User: The target is the bacteriophage CI repressor N-terminal domain-containing protein from Micrococcales.

Target sequence: MTNGITPSVEEKIFSRQDLAERYGVPVQTISIWKQKGYGPRSFRAGKYTRYRLSDILAWEESQVDASE

Starting nanobody, numbered sequentially along the chain: QVQLQESGGGLVQAGGSLRLSCAASGRTRPFLYMGWYRQAPGKEREFVATIILSGSTKYADSVKGRFTISRDNAKNTVYLQMNSLKPEDTAVYYCAAGDDPEGLGYVHREEAYDYWGQGTQVTVSS

The two are predicted to dock like this:
């Protein structure tokens, strides 16, 4: 099973509430953004919507004006 | 209540270096983007640099290659390392921070930032 590799780095997982706190908005706003196709990519963990930190960061980077 | 406090300003000879710091208090979570602006006497305040949580940076052309912005998210602090300073760099330097993802598209504009420090004077003598 293991190949002598150290345990993987933990991927930080965010709830809708965690994401709302990050952006300083109500949780309802995160839900509205998702309905509109705005915001980081999400995934389901059972019945819950979750966000990987890597996807949050990738989305934020994609929002930055590429022009310098 | 969130507050930004700059430090590290002062008087330096041309060609010298200074490192500015800006510490945020009143919250523990990092800002989505933090940056530096400056205002020279008789001029409008202008963008210097910004850094976002991912580590991406933006710089004004006038400082590119001489200034380096960095951040320490655990301390909720942003830094500006200023090398090869010129008299033209003389200004009051302001720290700024924002959280609104829409602001990521215009981090070079003051409107993107909701929090501002009081400023620190940098004077570069010839």
């Amino acid at each position: 099973m293991t190949n002598g590799i150290t345990p993987s780095v933990e991927e930080k997982i965010f709830s809708r509430q965690d994401l709302a706190e990050r952006y300083g908005v109500p949780v309802q706003t995160i839900s509205i953004w998702k309905q509109k196709g705005y915001g980081p990519r999400s995934f389901r963990a059972g019945k819950y919507t979750r966000y990987r930190l890597s996807d949050i960061l990738a989305w934020e980077e994609s929002q930055v004006d590429a022009s310098e | 209540q969130v507050q930004l406090q700059e430090s590290g300003g002062g008087l330096v000879q041309a060609g010298g270096s200074l490192r500015l710091s800006c510490a945020a208090s009143g919250r523990t979570r990092p800002f989505l983007y933090m940056g530096w602006y400056r205002q020279a006497p008789g001029k409008e305040r202008e963008f210097v640099a910004t850094i976002i949580l991912s580590g991406s940076t933006k710089y004004a052309d006038s400082v590119k290659g001489r200034f380096t912005i960095s951040r320490d998210n655990a301390k909720n602090t942003v830094y500006l390392q200023m090398n090869s300073l010129k008299p033209e760099d003389t200004a009051v330097y302001y720290c700024a921070a924002g959280d609104d993802p829409e602001g990521l598209g215009y981090v070079h504009r003051e409107e993107a930032y909701d929090y501002w420090g009081q400023g620190t004077q940098v004077t570069v003598s010839s």

Reply: All structures and outcomes here are computed, not measured, with each effect judged by comparing how predicted interfaces score.

User: The first candidate has P101->Y in the binder's CDR3, where proline rests against target Y23, W33 and W59. How does it fare?

Reply: It underperforms in silico, so the starting design remains the template, the best design so far. The complex cannot be modelled reliably. A compact proline probably fits these aromatic rings better than a bulky tyrosine.

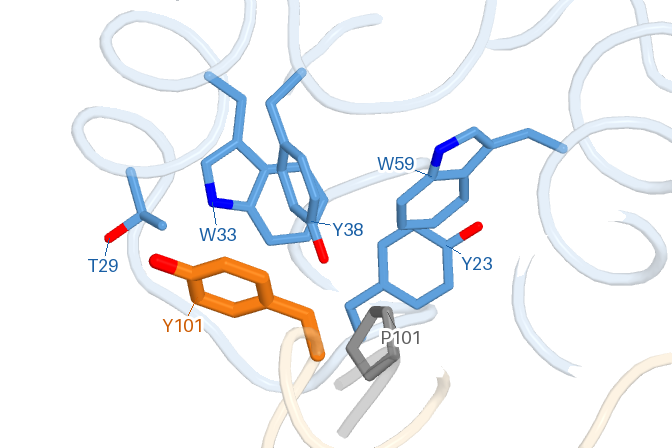
P101->Y near target Y23, W33 and W59, with the old side chain gray, the new one orange and target residues blue. These views use one predicted model apiece and draw its polar contacts as dashes; the text goes by what most predictions agree on, which may be fewer bonds.

User: What about S54->I in CDR2? The serine hydrogen-bonds to target E61.

Reply: This candidate is inferior by the score, and its placement is uncertain. Isoleucine has no hydroxyl to offer E61, which may be the cost.

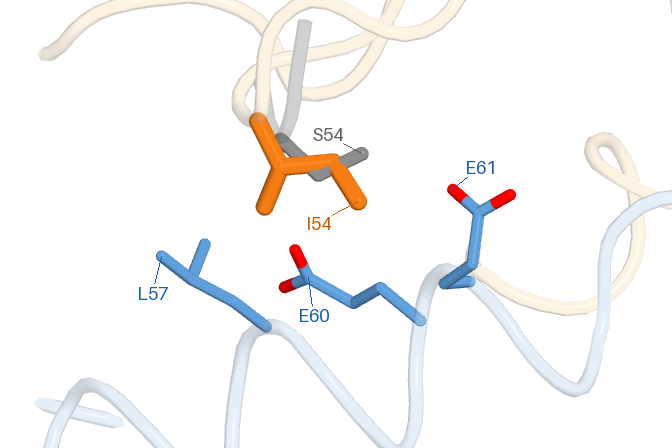
S54->I, overlaid on the template's pose, with target L57, E60 and E61.

User: Binder H108, in CDR3, has no consistent target contact. What does H108->Y do?

Reply: It comes out behind in the prediction. No dependable pose emerges, and the contacts do not explain why.

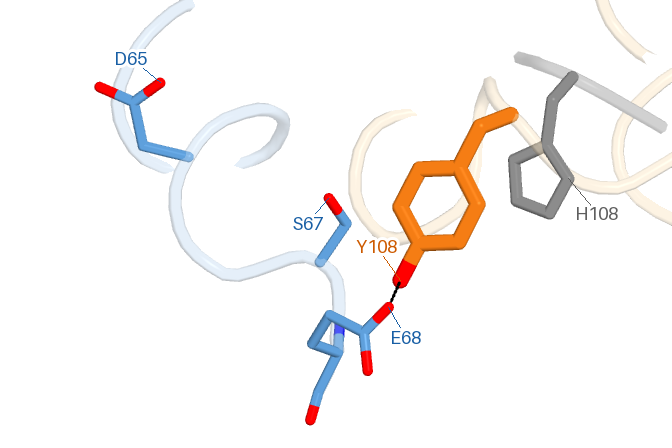
H108->Y with target D65, S67 and E68.

User: And L104->R? This CDR3 leucine lies against target E60, Q63 and V64.

Reply: The mutation is predicted to be damaging, and it leaves the binder's position unresolved. Despite the nearby acid, this spot seems to suit a nonpolar side chain that covers V64.

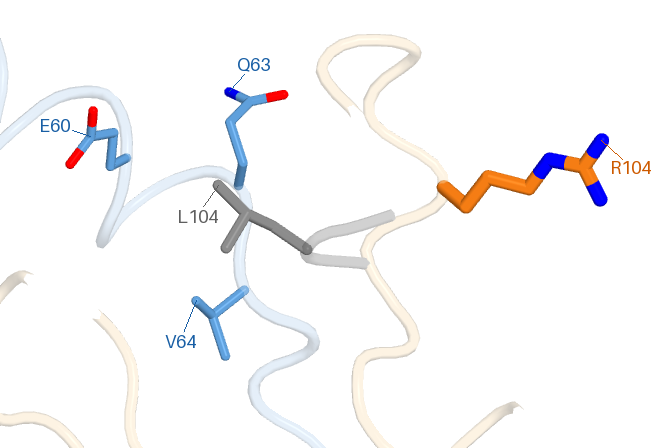
L104->R, overlaid on the template's pose, with target E60, Q63 and V64.

User: The next candidate pairs D99->T with G105->R in CDR3. D99 only grazes target R22 and Y23, and G105 grazes Q63.

Reply: It outperforms the template in silico by a wide margin and replaces it. T99 sits against target Y23 and hydrogen-bonds to its backbone, while R105 lies along target Q63 and bonds through its own backbone to S67. Firmer contacts and a more positive loop facing an acidic surface may both help, but this comparison cannot divide the credit.

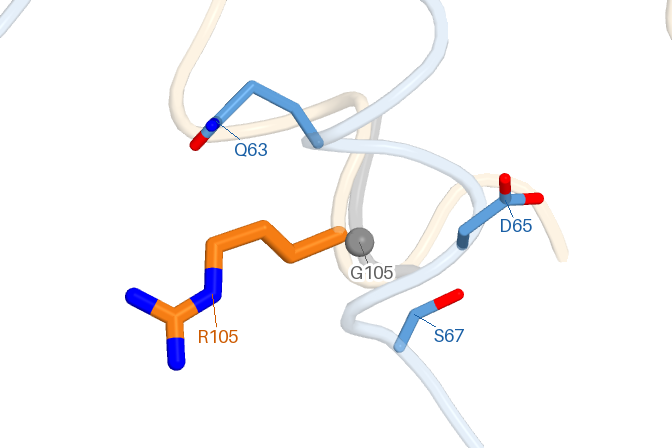
G105->R with target Q63, D65 and S67.

User: On this template, binder S54 touches target E61 and hydrogen-bonds to it. What happens with S54->F?

Reply: By the score, the candidate is inferior. F54 meets target L57 and E60, and binder R27 gains a hydrogen bond to the backbone of target R22. These apparently fail to make up for the lost bond to E61.

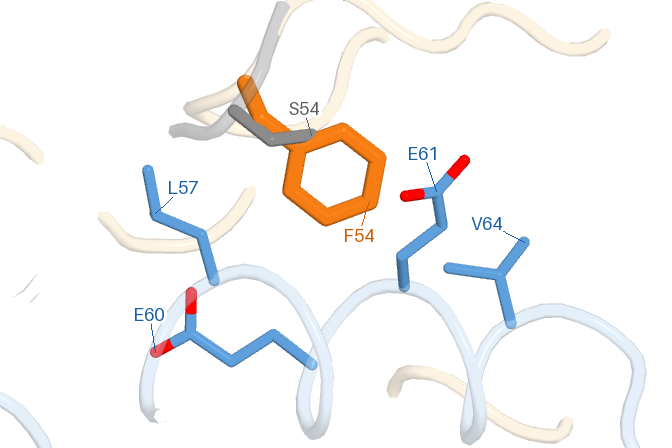
S54->F with target L57, E60, E61 and V64.

User: How about R109->L in CDR3, where the arginine makes no lasting contact with the target?

Reply: It comes out far behind in the prediction. Leucine makes none either, yet binder L32 loses contact with target E60, and binder T99 loses its bond to the Y23 backbone. The arginine may act indirectly, through loop shape or overall charge.

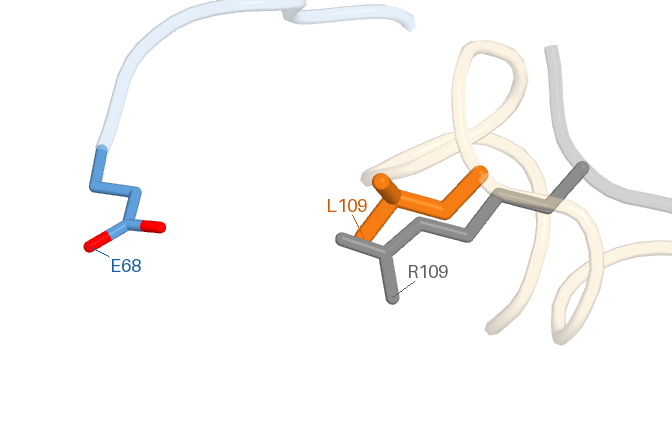
R109->L with target E68.

User: Binder R105 contacts target Q63 and has that backbone bond to S67. What does R105->N give?

Reply: The candidate underperforms in silico. Asparagine only brushes target Q63, A66 and E68, and the S67 bond is gone. This suggests that arginine's reach or charge contributes in its own right.

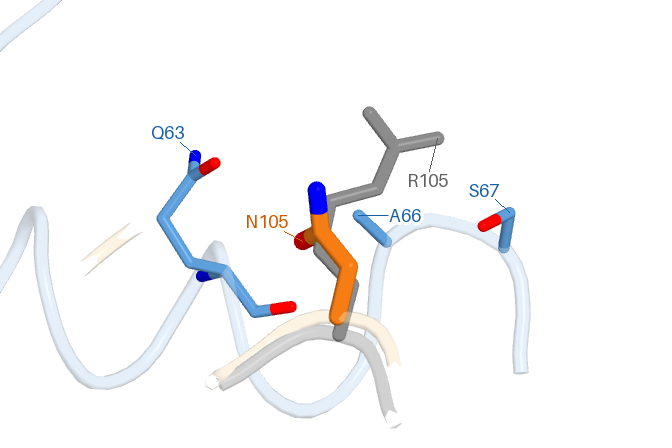
R105->N with target Q63, A66 and S67.

User: What if S54->K replaces the serine that bonds to target E61?

Reply: That is predicted to be damaging. Lysine touches target L57 and E61 without a hydrogen bond or salt bridge. Binder R105 picks up target A66, but binder E102 loses its backbone bond to target Y38. Opposite charge alone seems a poor substitute for a well-placed hydroxyl.

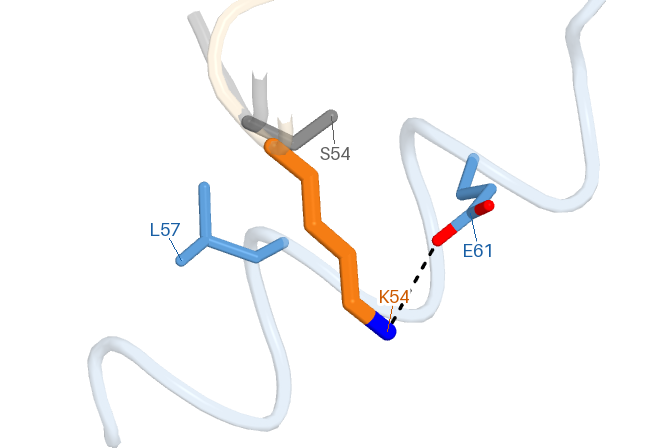
S54->K with target L57 and E61.

User: Another candidate combines L32->E and R109->N. L32, in CDR1, nestles against target Y23 and E60, while R109 has no stable partner on the target.

Reply: It is far inferior by the score, with no reliable pose. Glutamate beside target E60 could be repelled, and losing R109 could also hurt, but the effects cannot be separated here.

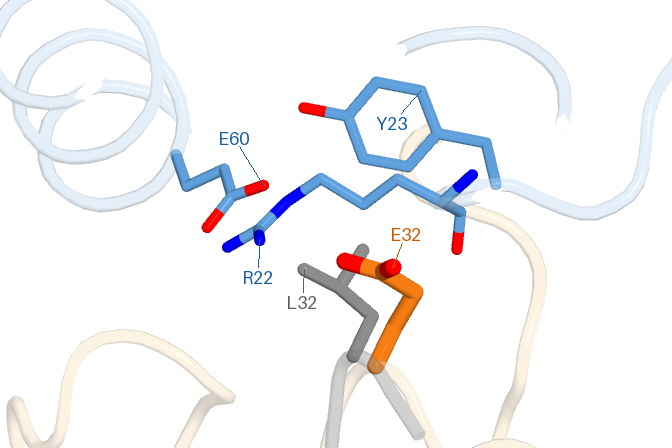
L32->E with target R22, Y23 and E60.

User: And R109->F alone, at that same noncontacting position?

Reply: The prediction puts it behind the template. Phenylalanine also finds no steady partner. Binder I52 gains contact with target E60, while binder R105 loses its bond to target S67. As with leucine, an indirect effect of removing the arginine is plausible.

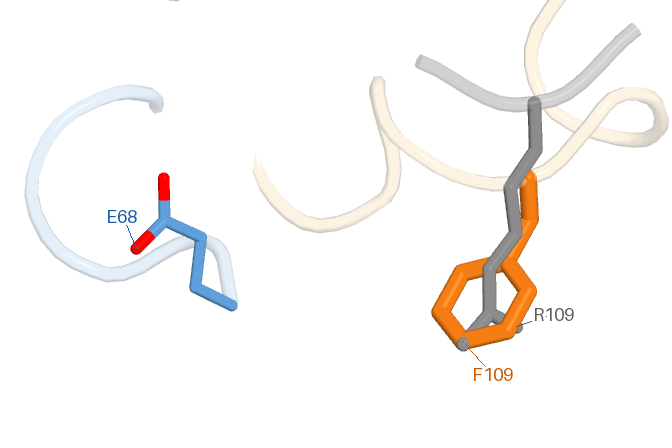
R109->F with target E68.

User: Binder I52, in CDR2, presses against target E61 and V64. How does I52->D do?

Reply: It underperforms heavily in silico, and the binder cannot be placed with confidence. Aspartate probably gives up the nonpolar cover over V64 while bringing a negative charge next to E61.

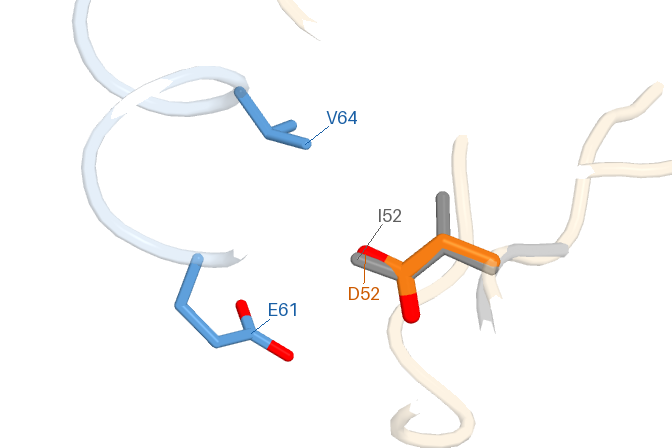
I52->D, overlaid on the template's pose, with target E61 and V64.

User: What about I52->H, at the same contact with target E61 and V64?

Reply: This candidate is inferior by the score. Histidine hydrogen-bonds to target E60 and E61 and leans on E60, but the V64 contact disappears, as does the backbone bond from binder E102 to target Y38. Nonpolar fit appears to matter more here than added hydrogen bonds.

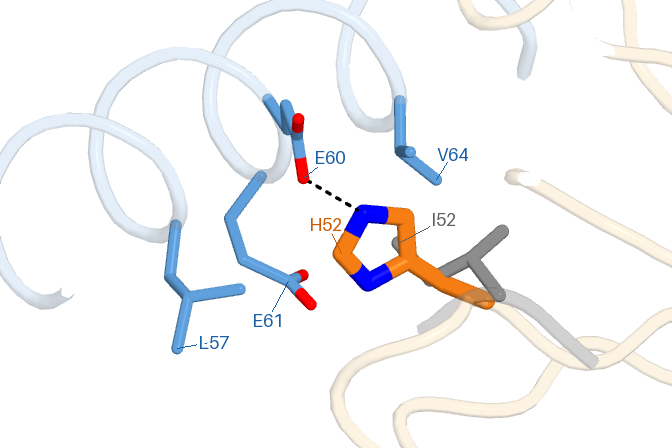
I52->H with target L57, E60, E61 and V64.

User: Binder S56, in CDR2, also hydrogen-bonds to target E61. What is the effect of S56->K?

Reply: It is predicted to be advantageous, and K56 joins T99 and R105 in the template. Lysine stretches across target E61 and V64 and forms a salt bridge with D65, although binder R105 slips off target Q63. Its length likely lets it cover the helix surface and reach a complementary charge at once.

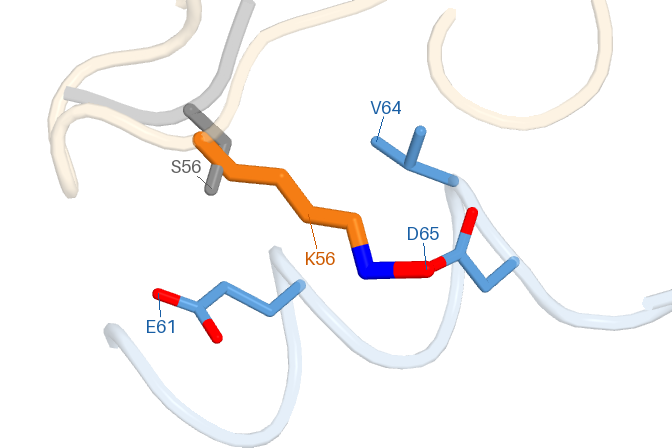
S56->K with target E61, V64 and D65.

User: Consider S54->N with T99->I. In this template, S54 touches target L57 and E61 and bonds to E61, while T99 only skims target R22 and Y23.

Reply: The pair falls far behind in the prediction. N54 keeps L57 but loses E61, and I99 hardly meets target Y23 and G24. Binder I52 also loses E61, though binder L53 gains target R22 and binder R105 forms a backbone-to-backbone bond with target Q63. Loss of the serine's bond would fit the other mutations at 54, but neither change is isolated.

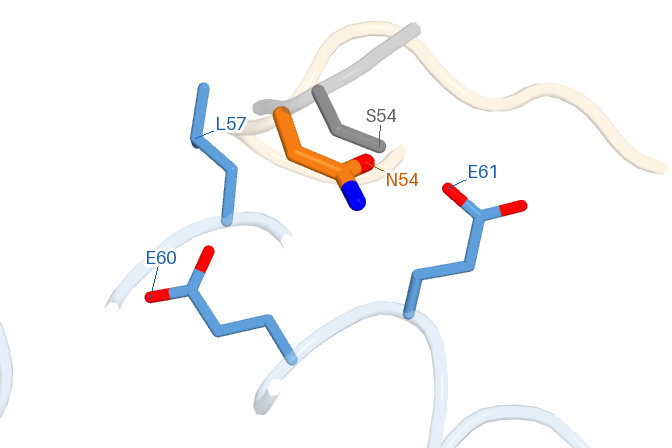
S54->N with target L57, E60 and E61.

User: What does D100->G do in CDR3? The aspartate makes only glancing contact with target Y23.

Reply: This candidate comes out ahead in the prediction and becomes the template. Glycine touches Y23 just as lightly, but binder R105 settles back against target Q63. The local contacts offer no explanation, though shedding a negative charge or freeing the loop's backbone might help.

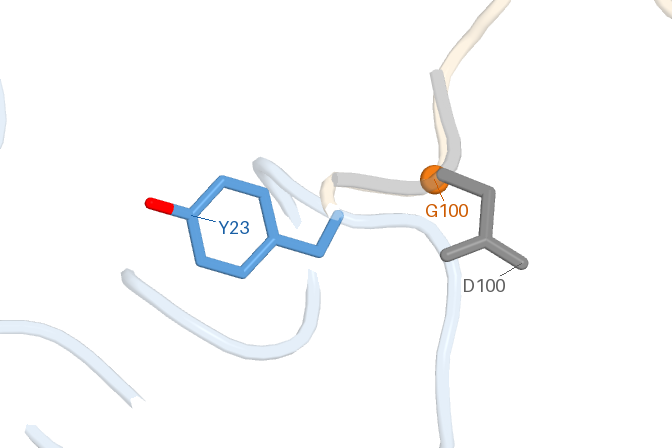
D100->G with target Y23.

User: Which candidate ranks highest overall?

Reply: The one carrying S56->K, D99->T, D100->G and G105->R. It is far superior to the starting design by the score, and its interface is predicted with confidence.

Its sequence: QVQLQESGGGLVQAGGSLRLSCAASGRTRPFLYMGWYRQAPGKEREFVATIILSGKTKYADSVKGRFTISRDNAKNTVYLQMNSLKPEDTAVYYCAAGTGPEGLRYVHREEAYDYWGQGTQVTVSS

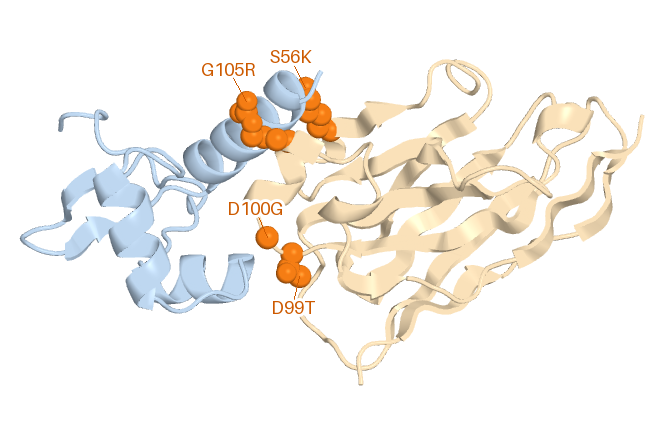
The whole final complex, with the target pale blue, the binder pale orange and side chains that differ from the start as orange spheres.

User: What does this target want from a binder?

Reply: The predictions favor nonpolar contacts bordered by positive charge. Binder P101 supplies a compact ring against target Y23, W33 and W59. The binder's aliphatic I52 and L104 cover target V64 and its neighbors, and its L32 spans target Y23 and E60. At binder position 54, a small serine bonding to target E61 is preferred to every replacement tried.

Long basic side chains are favored at binder 56, reaching target D65, and at 105, lying along target Q63. Binder R29 keeps a salt bridge with target E21, though no mutation tests it, and binder R109 is preferred despite lacking a steady contact. The leading design also has neutral residues instead of aspartates at 99 and 100, although T99 is never assessed alone.

The predictions argue against a bulky aromatic at 101, larger residues at 54, polar or acidic ones at 52, and removing the arginine at 105 or 109. Positive charge needs a suitable position even on this acidic surface: it is favored at 56 and 105, but not at 54 or 104.